Scientist: The target is RNA polymerase subunit sigma-70 from Dietzia.

Target sequence: MNDHSSPGPLAAALAAPVDDAVRTASSAAASEAFVQAQSLLGPRPDVESELDQWNVAVQVLAFRIEHATGVDALDSVVGLRRWGVTWETIGRAAGISRQAAHTRWGAQSRAVLDRYGTGELGGPVAADEADLIG

Starting minibinder: SESPAELAPAYIRFMNWASEEFMKKFIDEHWDLYRRFRAGEMSDEELEEFFEIFDRFAEENRDLLSEAELEELRRLRERRR

Predicted complex (target, then binder):
Amino acid sequence: MNDHSSPGPLAAALAAPVDDAVRTASSAAASEAFVQAQSLLGPRPDVESELDQWNVAVQVLAFRIEHATGVDALDSVVGLRRWGVTWETIGRAAGISRQAAHTRWGAQSRAVLDRYGTGELGGPVAADEADLIG
Amino acid sequence: SESPAELAPAYIRFMNWASEEFMKKFIDEHWDLYRRFRAGEMSDEELEEFFEIFDRFAEENRDLLSEAELEELRRLRERRR
Repeated sequence: MNDHSSPGPLAAALAAPVDDAVRTASSAAASEAFVQAQSLLGPRPDVESELDQWNVAVQVLAFRIEHATGVDALDSVVGLRRWGVTWETIGRAAGISRQAAHTRWGAQSRAVLDRYGTGELGGPVAADEADLIG
Repeated sequence: SESPAELAPAYIRFMNWASEEFMKKFIDEHWDLYRRFRAGEMSDEELEEFFEIFDRFAEENRDLLSEAELEELRRLRERRR
């Protein structure tokens, strides 16, 4: 490296490695989305029969907020799919059609789930594709 | 030198991939802890304690996790050192 002609701030900005900073910013957005989702949805219910629905609802609302900020929400989509949330619901949360949601995230979420889920296309990951028929 | 704060996103990603049954059980049994973790309301010391609680919970409930999920948790534990 030669400091005699250090690049100006614009050149430094264009060359800076940003993966860690992007990850940090995205994580912060996801955390705040969860905080805001719980605030909007209200306290977790005390009624046991309502807990599963509420748990899914807060995650869907957090995804909705996270996506609206413009950050990449693939990790949240993967989680929603593991919980059985349909592509129709994901699309509605993102303001796009079921087909558009599947086009945008379907292959990527399948790739992640196939790698780390049951590892088999016939298992829980393969069941994710069934909602495209309905 | 991965701090607890740097590892928290990897645990969140694991939680998004993990068995629905496993995660629902954790959330139902440890809601206050899960809420604080997801909200980013934990200090580094609290995160270390959270990771130990989560890892112990996973060992106690390994029948709800696949071998791939257990292997990923093992990798996360090795990064904590």

All structures and outcomes here are computed predictions, untested by experiment.

In the binder's second helix, E20 rests against target W83. What does E20K do to the interaction?

Colleague: It is predicted to tighten it greatly, and this variant becomes the current lead. K20 still rests on W83, though hydrogen bonds to target D75 and Q59 disappear elsewhere. The contacts don't explain the gain, but a positive charge probably suits nearby target D52 better than a negative one.

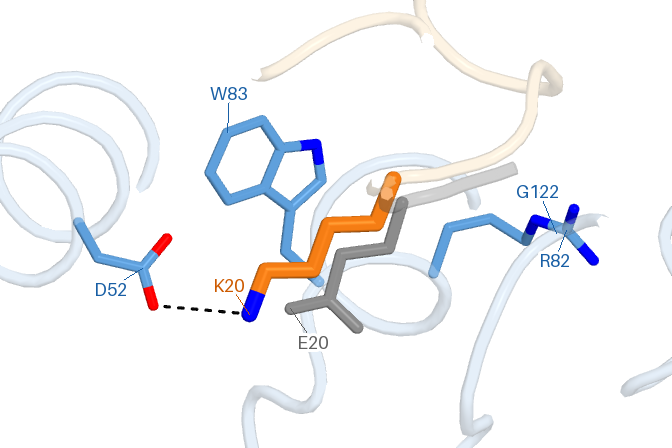
E20K, with the old side chain gray, the new one orange, and target D52, R82, W83 and G122 blue. In every panel, a dashed line is a polar contact in that particular model; only those that persist from model to model count as bonds in the text.

Scientist: R38, in binder helix 3, touches target F34 and makes a backbone hydrogen bond with S31. Is R38L tolerated without loss of affinity?

Colleague: No, predicted affinity falls. Leucine keeps both contacts, but others go, including binder W31's with F34 and binder D28's with target N55. A hydrophobic side chain alone seems insufficient here.

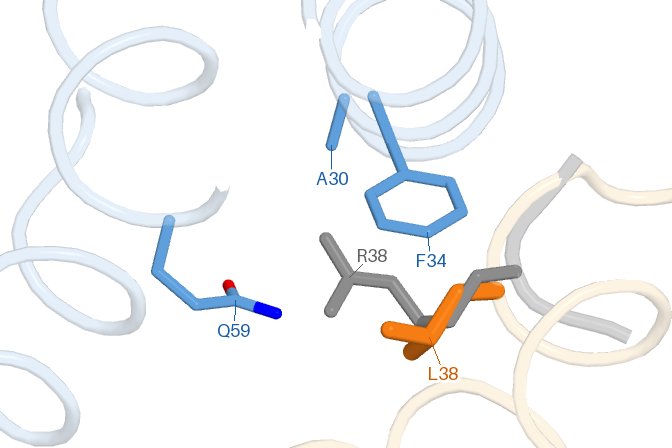
R38L beside target A30, F34 and Q59.

Scientist: The lead's K20 lies against target W83. Is binding diminished in the K20M variant?

Colleague: Yes, modelled binding weakens. Methionine still meets W83, while binder D28 loses its hydrogen bond to target N55. Lysine's charge probably contributes something that packing cannot replace.

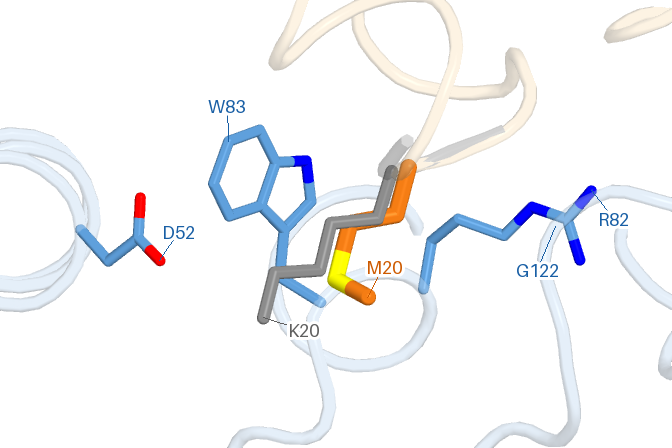
K20M with target D52, R82, W83 and G122.

Scientist: D28, in binder helix 2, forms a salt bridge with target R44 and a hydrogen bond with N55. What does D28T do?

Colleague: It loosens the predicted interaction. Threonine makes only a backbone hydrogen bond with R44, and binder E69 leaves target Y116. The likely cost is the carboxylate, which can both pair with arginine and accept a bond from asparagine.

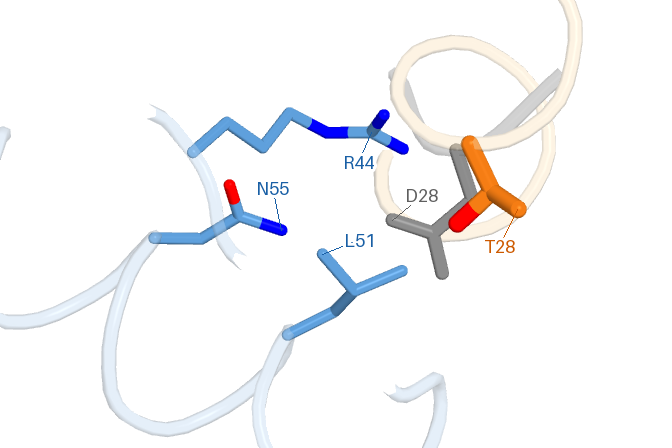
D28T near target R44, L51 and N55.

Scientist: S19, in the loop between the binder's first two helices, only grazes target R82 and L121. Is S19P tolerated?

Colleague: Yes, and computed affinity even improves, so it joins E20K in the current lead. Proline just brushes R82, while binder N16 gains contact with target G79 and binder E69 loses target Y116. Proline restricts the backbone, so it may help by steadying the loop.

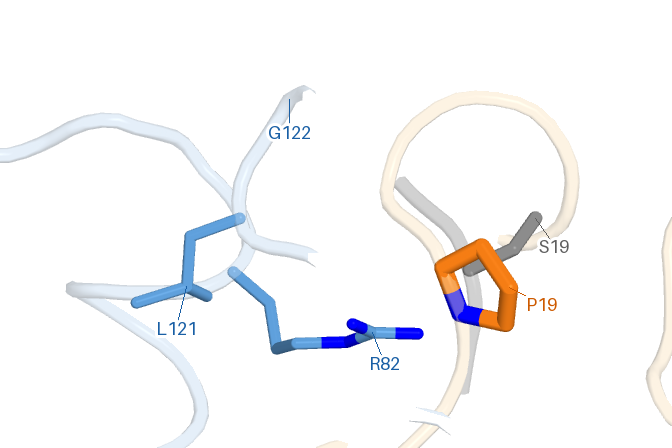
S19P beside target R82, L121 and G122.

Scientist: Back to binder R38, which contacts target S31 and F34. Does R38E diminish binding?

Colleague: Yes, severely in the prediction. The binder has no reliable placement, so its new contacts can't be described. With leucine's smaller loss, this suggests that removing the positive charge hurts and reversing it hurts more.

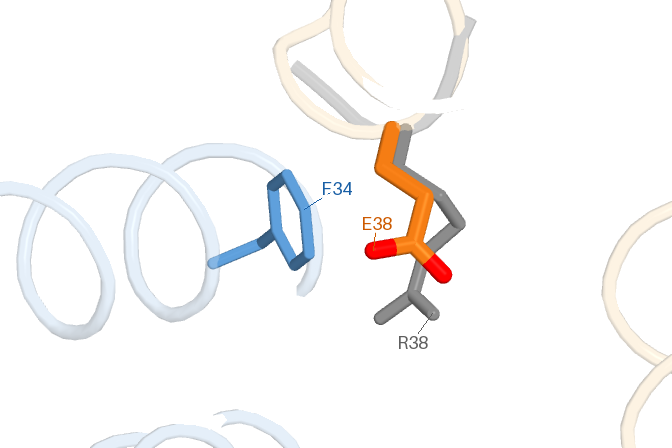
R38E overlaid on the earlier design's pose, with target F34.

Scientist: W31, in binder helix 3, sits against target F34, Q38, R44 and W54. How does W31R affect the interaction?

Colleague: It is expected to loosen it greatly, and no dependable bound arrangement emerges. Tryptophan's broad ring probably suits this partly aromatic patch, whereas arginine would bring a positive charge next to R44.

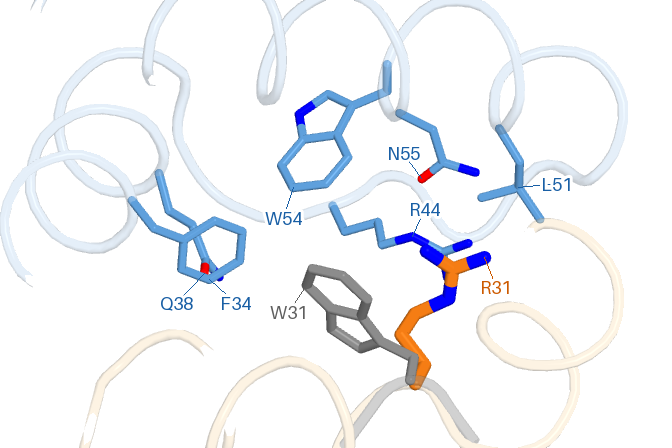
W31R superimposed on the earlier design's pose, among target F34, Q38, R44 and W54.

Scientist: In the current lead, which carries P19, K20 touches target W83 and also forms a salt bridge with D52. Is K20M tolerated in this setting?

Colleague: No, predicted affinity drops sharply. Methionine preserves the W83 contact but cannot form a salt bridge. Having that bridge to lose may explain why the mutation costs more than before.

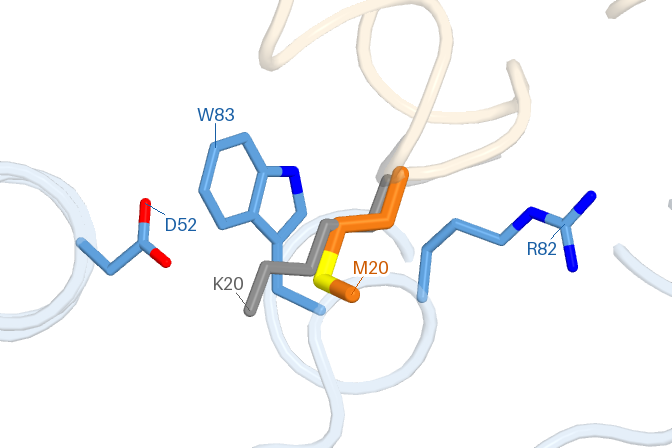
K20M alongside target D52, R82 and W83.

Scientist: Binder R38 still meets target S31 and F34. Is binding diminished with R38K?

Colleague: No, modelled binding is about the same, and the lead keeps arginine. Lysine retains both contacts, and binder R35 now reaches F34 too. Positive charge appears to be what matters, although no salt bridge accounts for that preference.

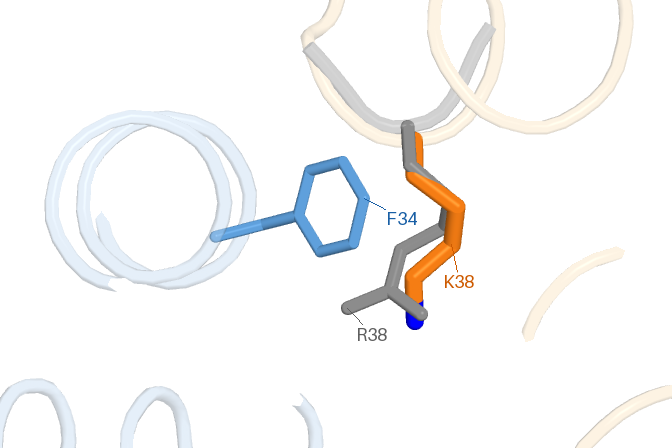
R38K next to target F34.

Scientist: I27, in binder helix 2, leans on target W83. What does I27N do to the interaction?

Colleague: It loosens the computed interaction substantially. Asparagine leaves W83 and only skims target R44. Among other shifts, binder K20 loses its bridge to target D52, and binder R13 approaches the similarly charged target R23. A polar amide is probably a poor substitute for isoleucine against the tryptophan ring.

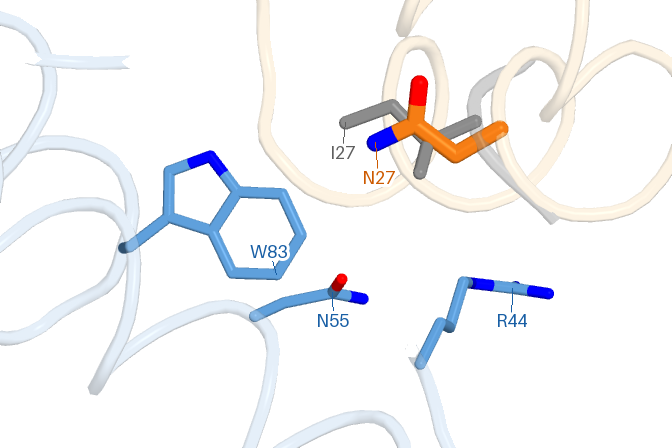
I27N with target R44, N55 and W83.

Scientist: W17, in binder helix 1, touches target V112 and Y116 and has a backbone hydrogen bond with R82. Is W17Y tolerated without losing affinity?

Colleague: Yes, predicted affinity rises, and the mutation enters the current lead. Tyrosine keeps those contacts, adds packing against target D75 and V78, and hydrogen-bonds to D75. Its ring likely satisfies the hydrophobic surface while its hydroxyl serves the acidic edge.

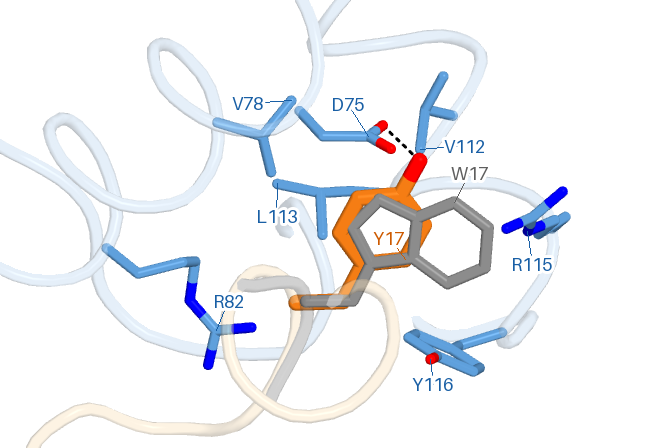
W17Y among target D75, V78, R82, V112 and Y116.

Scientist: Binder I27 again sits against target W83. Is binding diminished in the I27D variant?

Colleague: Yes, a large loss is predicted. Aspartate makes only glancing contact with target R44 and N55. Binder K24 also leaves W83, and binder R13 loses its salt bridge to target D75. Both polar replacements point to a need for hydrophobic packing here.

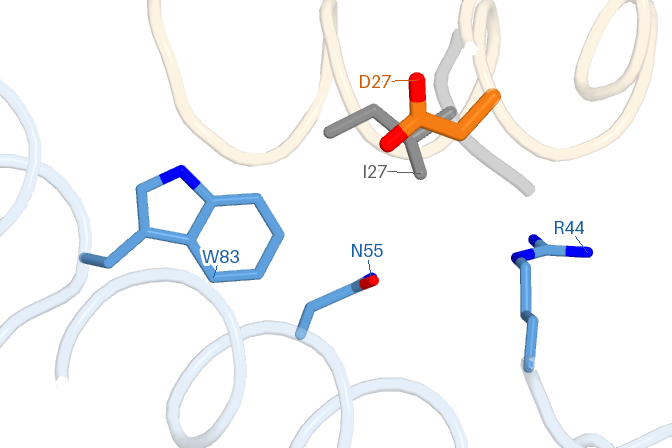
I27D near target R44, N55 and W83.

Scientist: F14, in binder helix 1, has no persistent contact with the target. What does F14I do?

Colleague: Nothing notable; the modelled interaction holds and the lead is unchanged. Isoleucine doesn't engage the target either, so the swap probably leaves the interface alone.

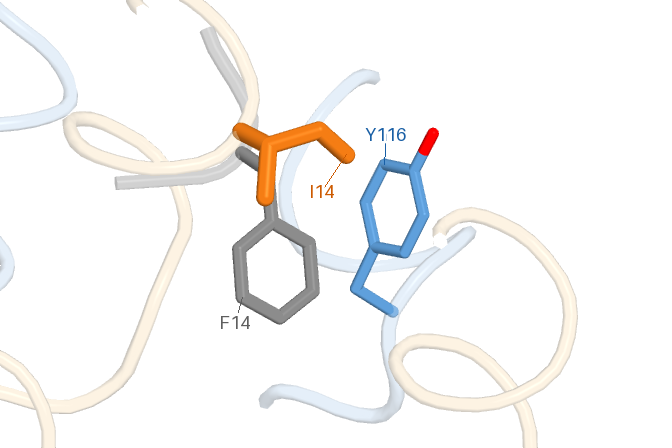
F14I with target Y116.

Scientist: A10, in the same helix, also lacks a regular target partner. Is A10L tolerated?

Colleague: Yes, with predicted affinity essentially unchanged, so alanine stays. Leucine finds no lasting contact, and a new one between binder P9 and target R23 brings no evident benefit.

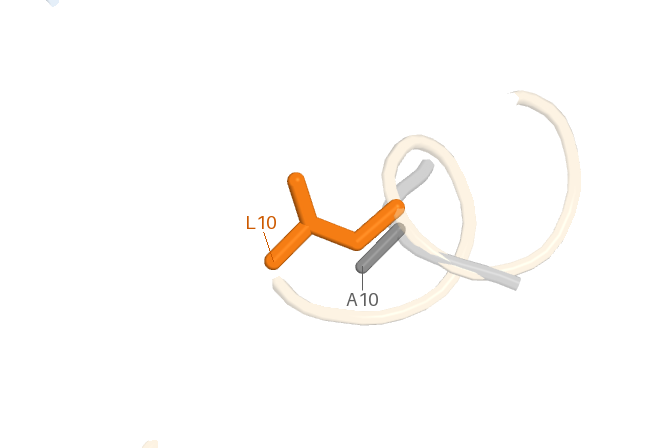
A10L, with no target residue close enough to show.

Scientist: The lead's W31 nestles against target F34, R44 and W54. Does W31E diminish binding?

Colleague: Yes, computed binding is far weaker. Glutamate touches R44 and forms a salt bridge with it, but loses F34 and W54. The new charge pair apparently cannot repay the lost aromatic packing.

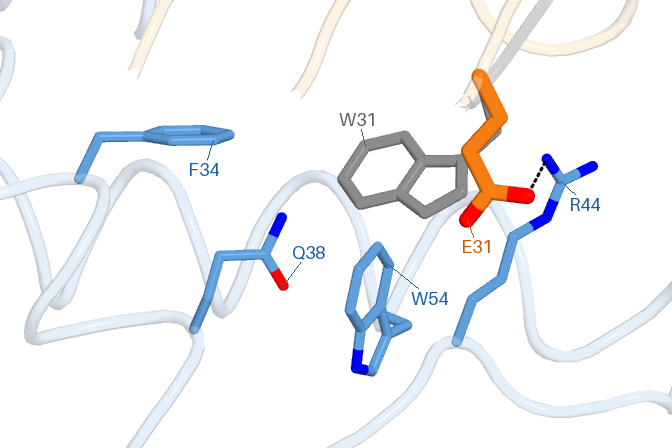
W31E among target F34, Q38, R44 and W54.

Scientist: E69, in binder helix 5, rests on target Y116. How does E69I affect the interaction?

Colleague: The predicted interaction holds, and the mutation isn't carried forward. Isoleucine gives up Y116 and merely brushes target E120, suggesting that the original contact contributes little.

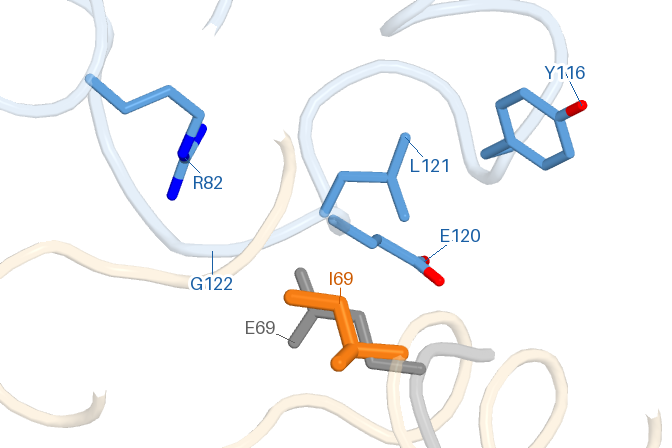
E69I near target R82, Y116 and E120.

Scientist: N16, in binder helix 1, lies against target D75 and G79. Is N16Y tolerated?

Colleague: Yes, expected affinity is about level, and the lead keeps asparagine. Tyrosine retains both contacts and adds packing and a hydrogen bond with target S76. Binder F14 and A68 also reach target Y116 and G117, respectively. Why these additions bring no gain is unclear.

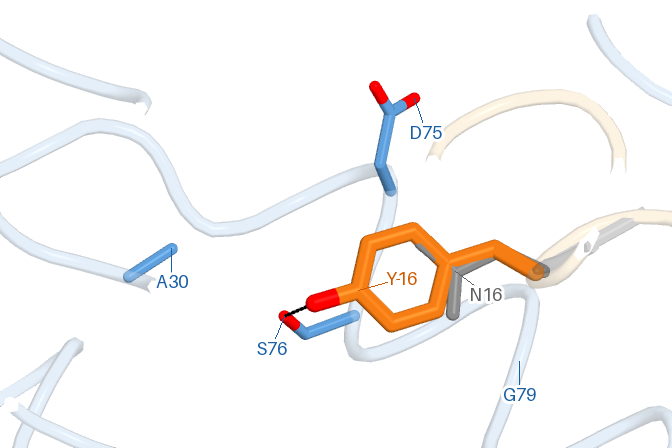
N16Y beside target A30, D75, S76 and G79.

Scientist: Binder Y17 hydrogen-bonds to target D75, has a backbone bond with R82, and touches D75, V78, V112 and Y116. Is binding diminished with Y17Q?

Colleague: Yes, it is predicted to weaken. Glutamine keeps R82 and V112 and hydrogen-bonds to Y116, but loses D75 and V78, while binder K24 leaves target W83. Hydrogen bonding without an aromatic ring seems inadequate here.

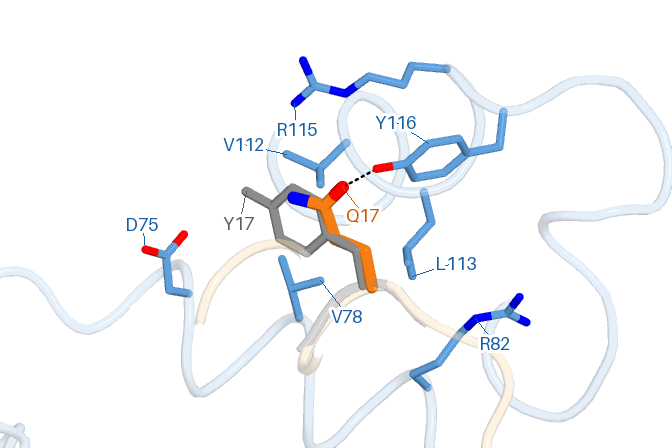
Y17Q among target D75, V78, R82, V112 and Y116.

Scientist: Binder F14 still has no stable target contact in the current lead. What does F14G do?

Colleague: Little changes in the computed interaction, and phenylalanine stays. Glycine makes no lasting contact either. As with isoleucine, this suggests the ring is dispensable for the interface, though glycine generally makes helices less stable.

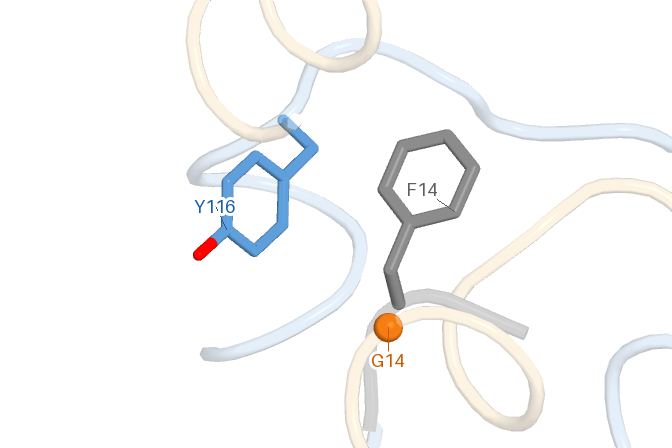
F14G with target Y116.

Scientist: Which design is best overall?

Colleague: The one carrying E20K, S19P and W17Y. It is predicted to bind far better than the starting design, with a confidently modelled interface.

Final sequence: SESPAELAPAYIRFMNYAPKEFMKKFIDEHWDLYRRFRAGEMSDEELEEFFEIFDRFAEENRDLLSEAELEELRRLRERRR

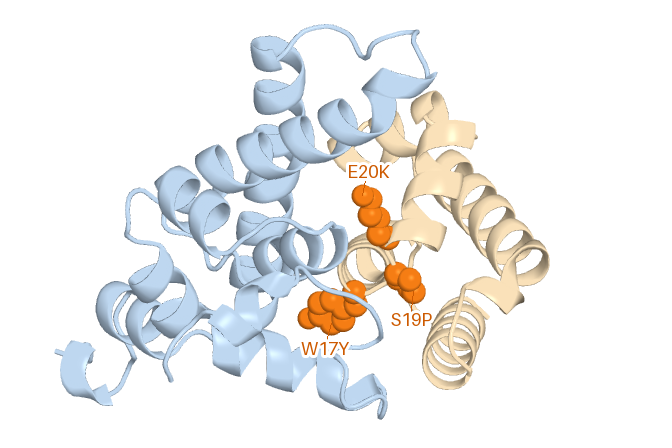
The whole final complex, with the target pale blue, the binder pale orange, and the side chains changed by E20K, S19P and W17Y as orange spheres.

Scientist: What does this target want from a binder?

Colleague: The predictions favor hydrophobic anchors with matched charges around them. Binder W31 covers target F34, R44 and W54, and binder I27 meets target W83. At position 17 they favor tyrosine, whose ring lies against target V78, V112 and Y116 while it hydrogen-bonds to D75.

Around those anchors, they favor lysine at binder position 20 opposite target D52, aspartate at 28 opposite target R44 and N55, and arginine or lysine at 38. Proline suits the loop at 19. Positions 10, 14, 16 and 69 accept the replacements tried without predicted benefit.

The predictions argue against charged residues at 31, polar ones at 27, losing the ring at 17, neutralizing 28, and neutral or acidic replacements at 20 and 38. An added salt bridge or hydrogen bond is not favored where it costs an aromatic anchor.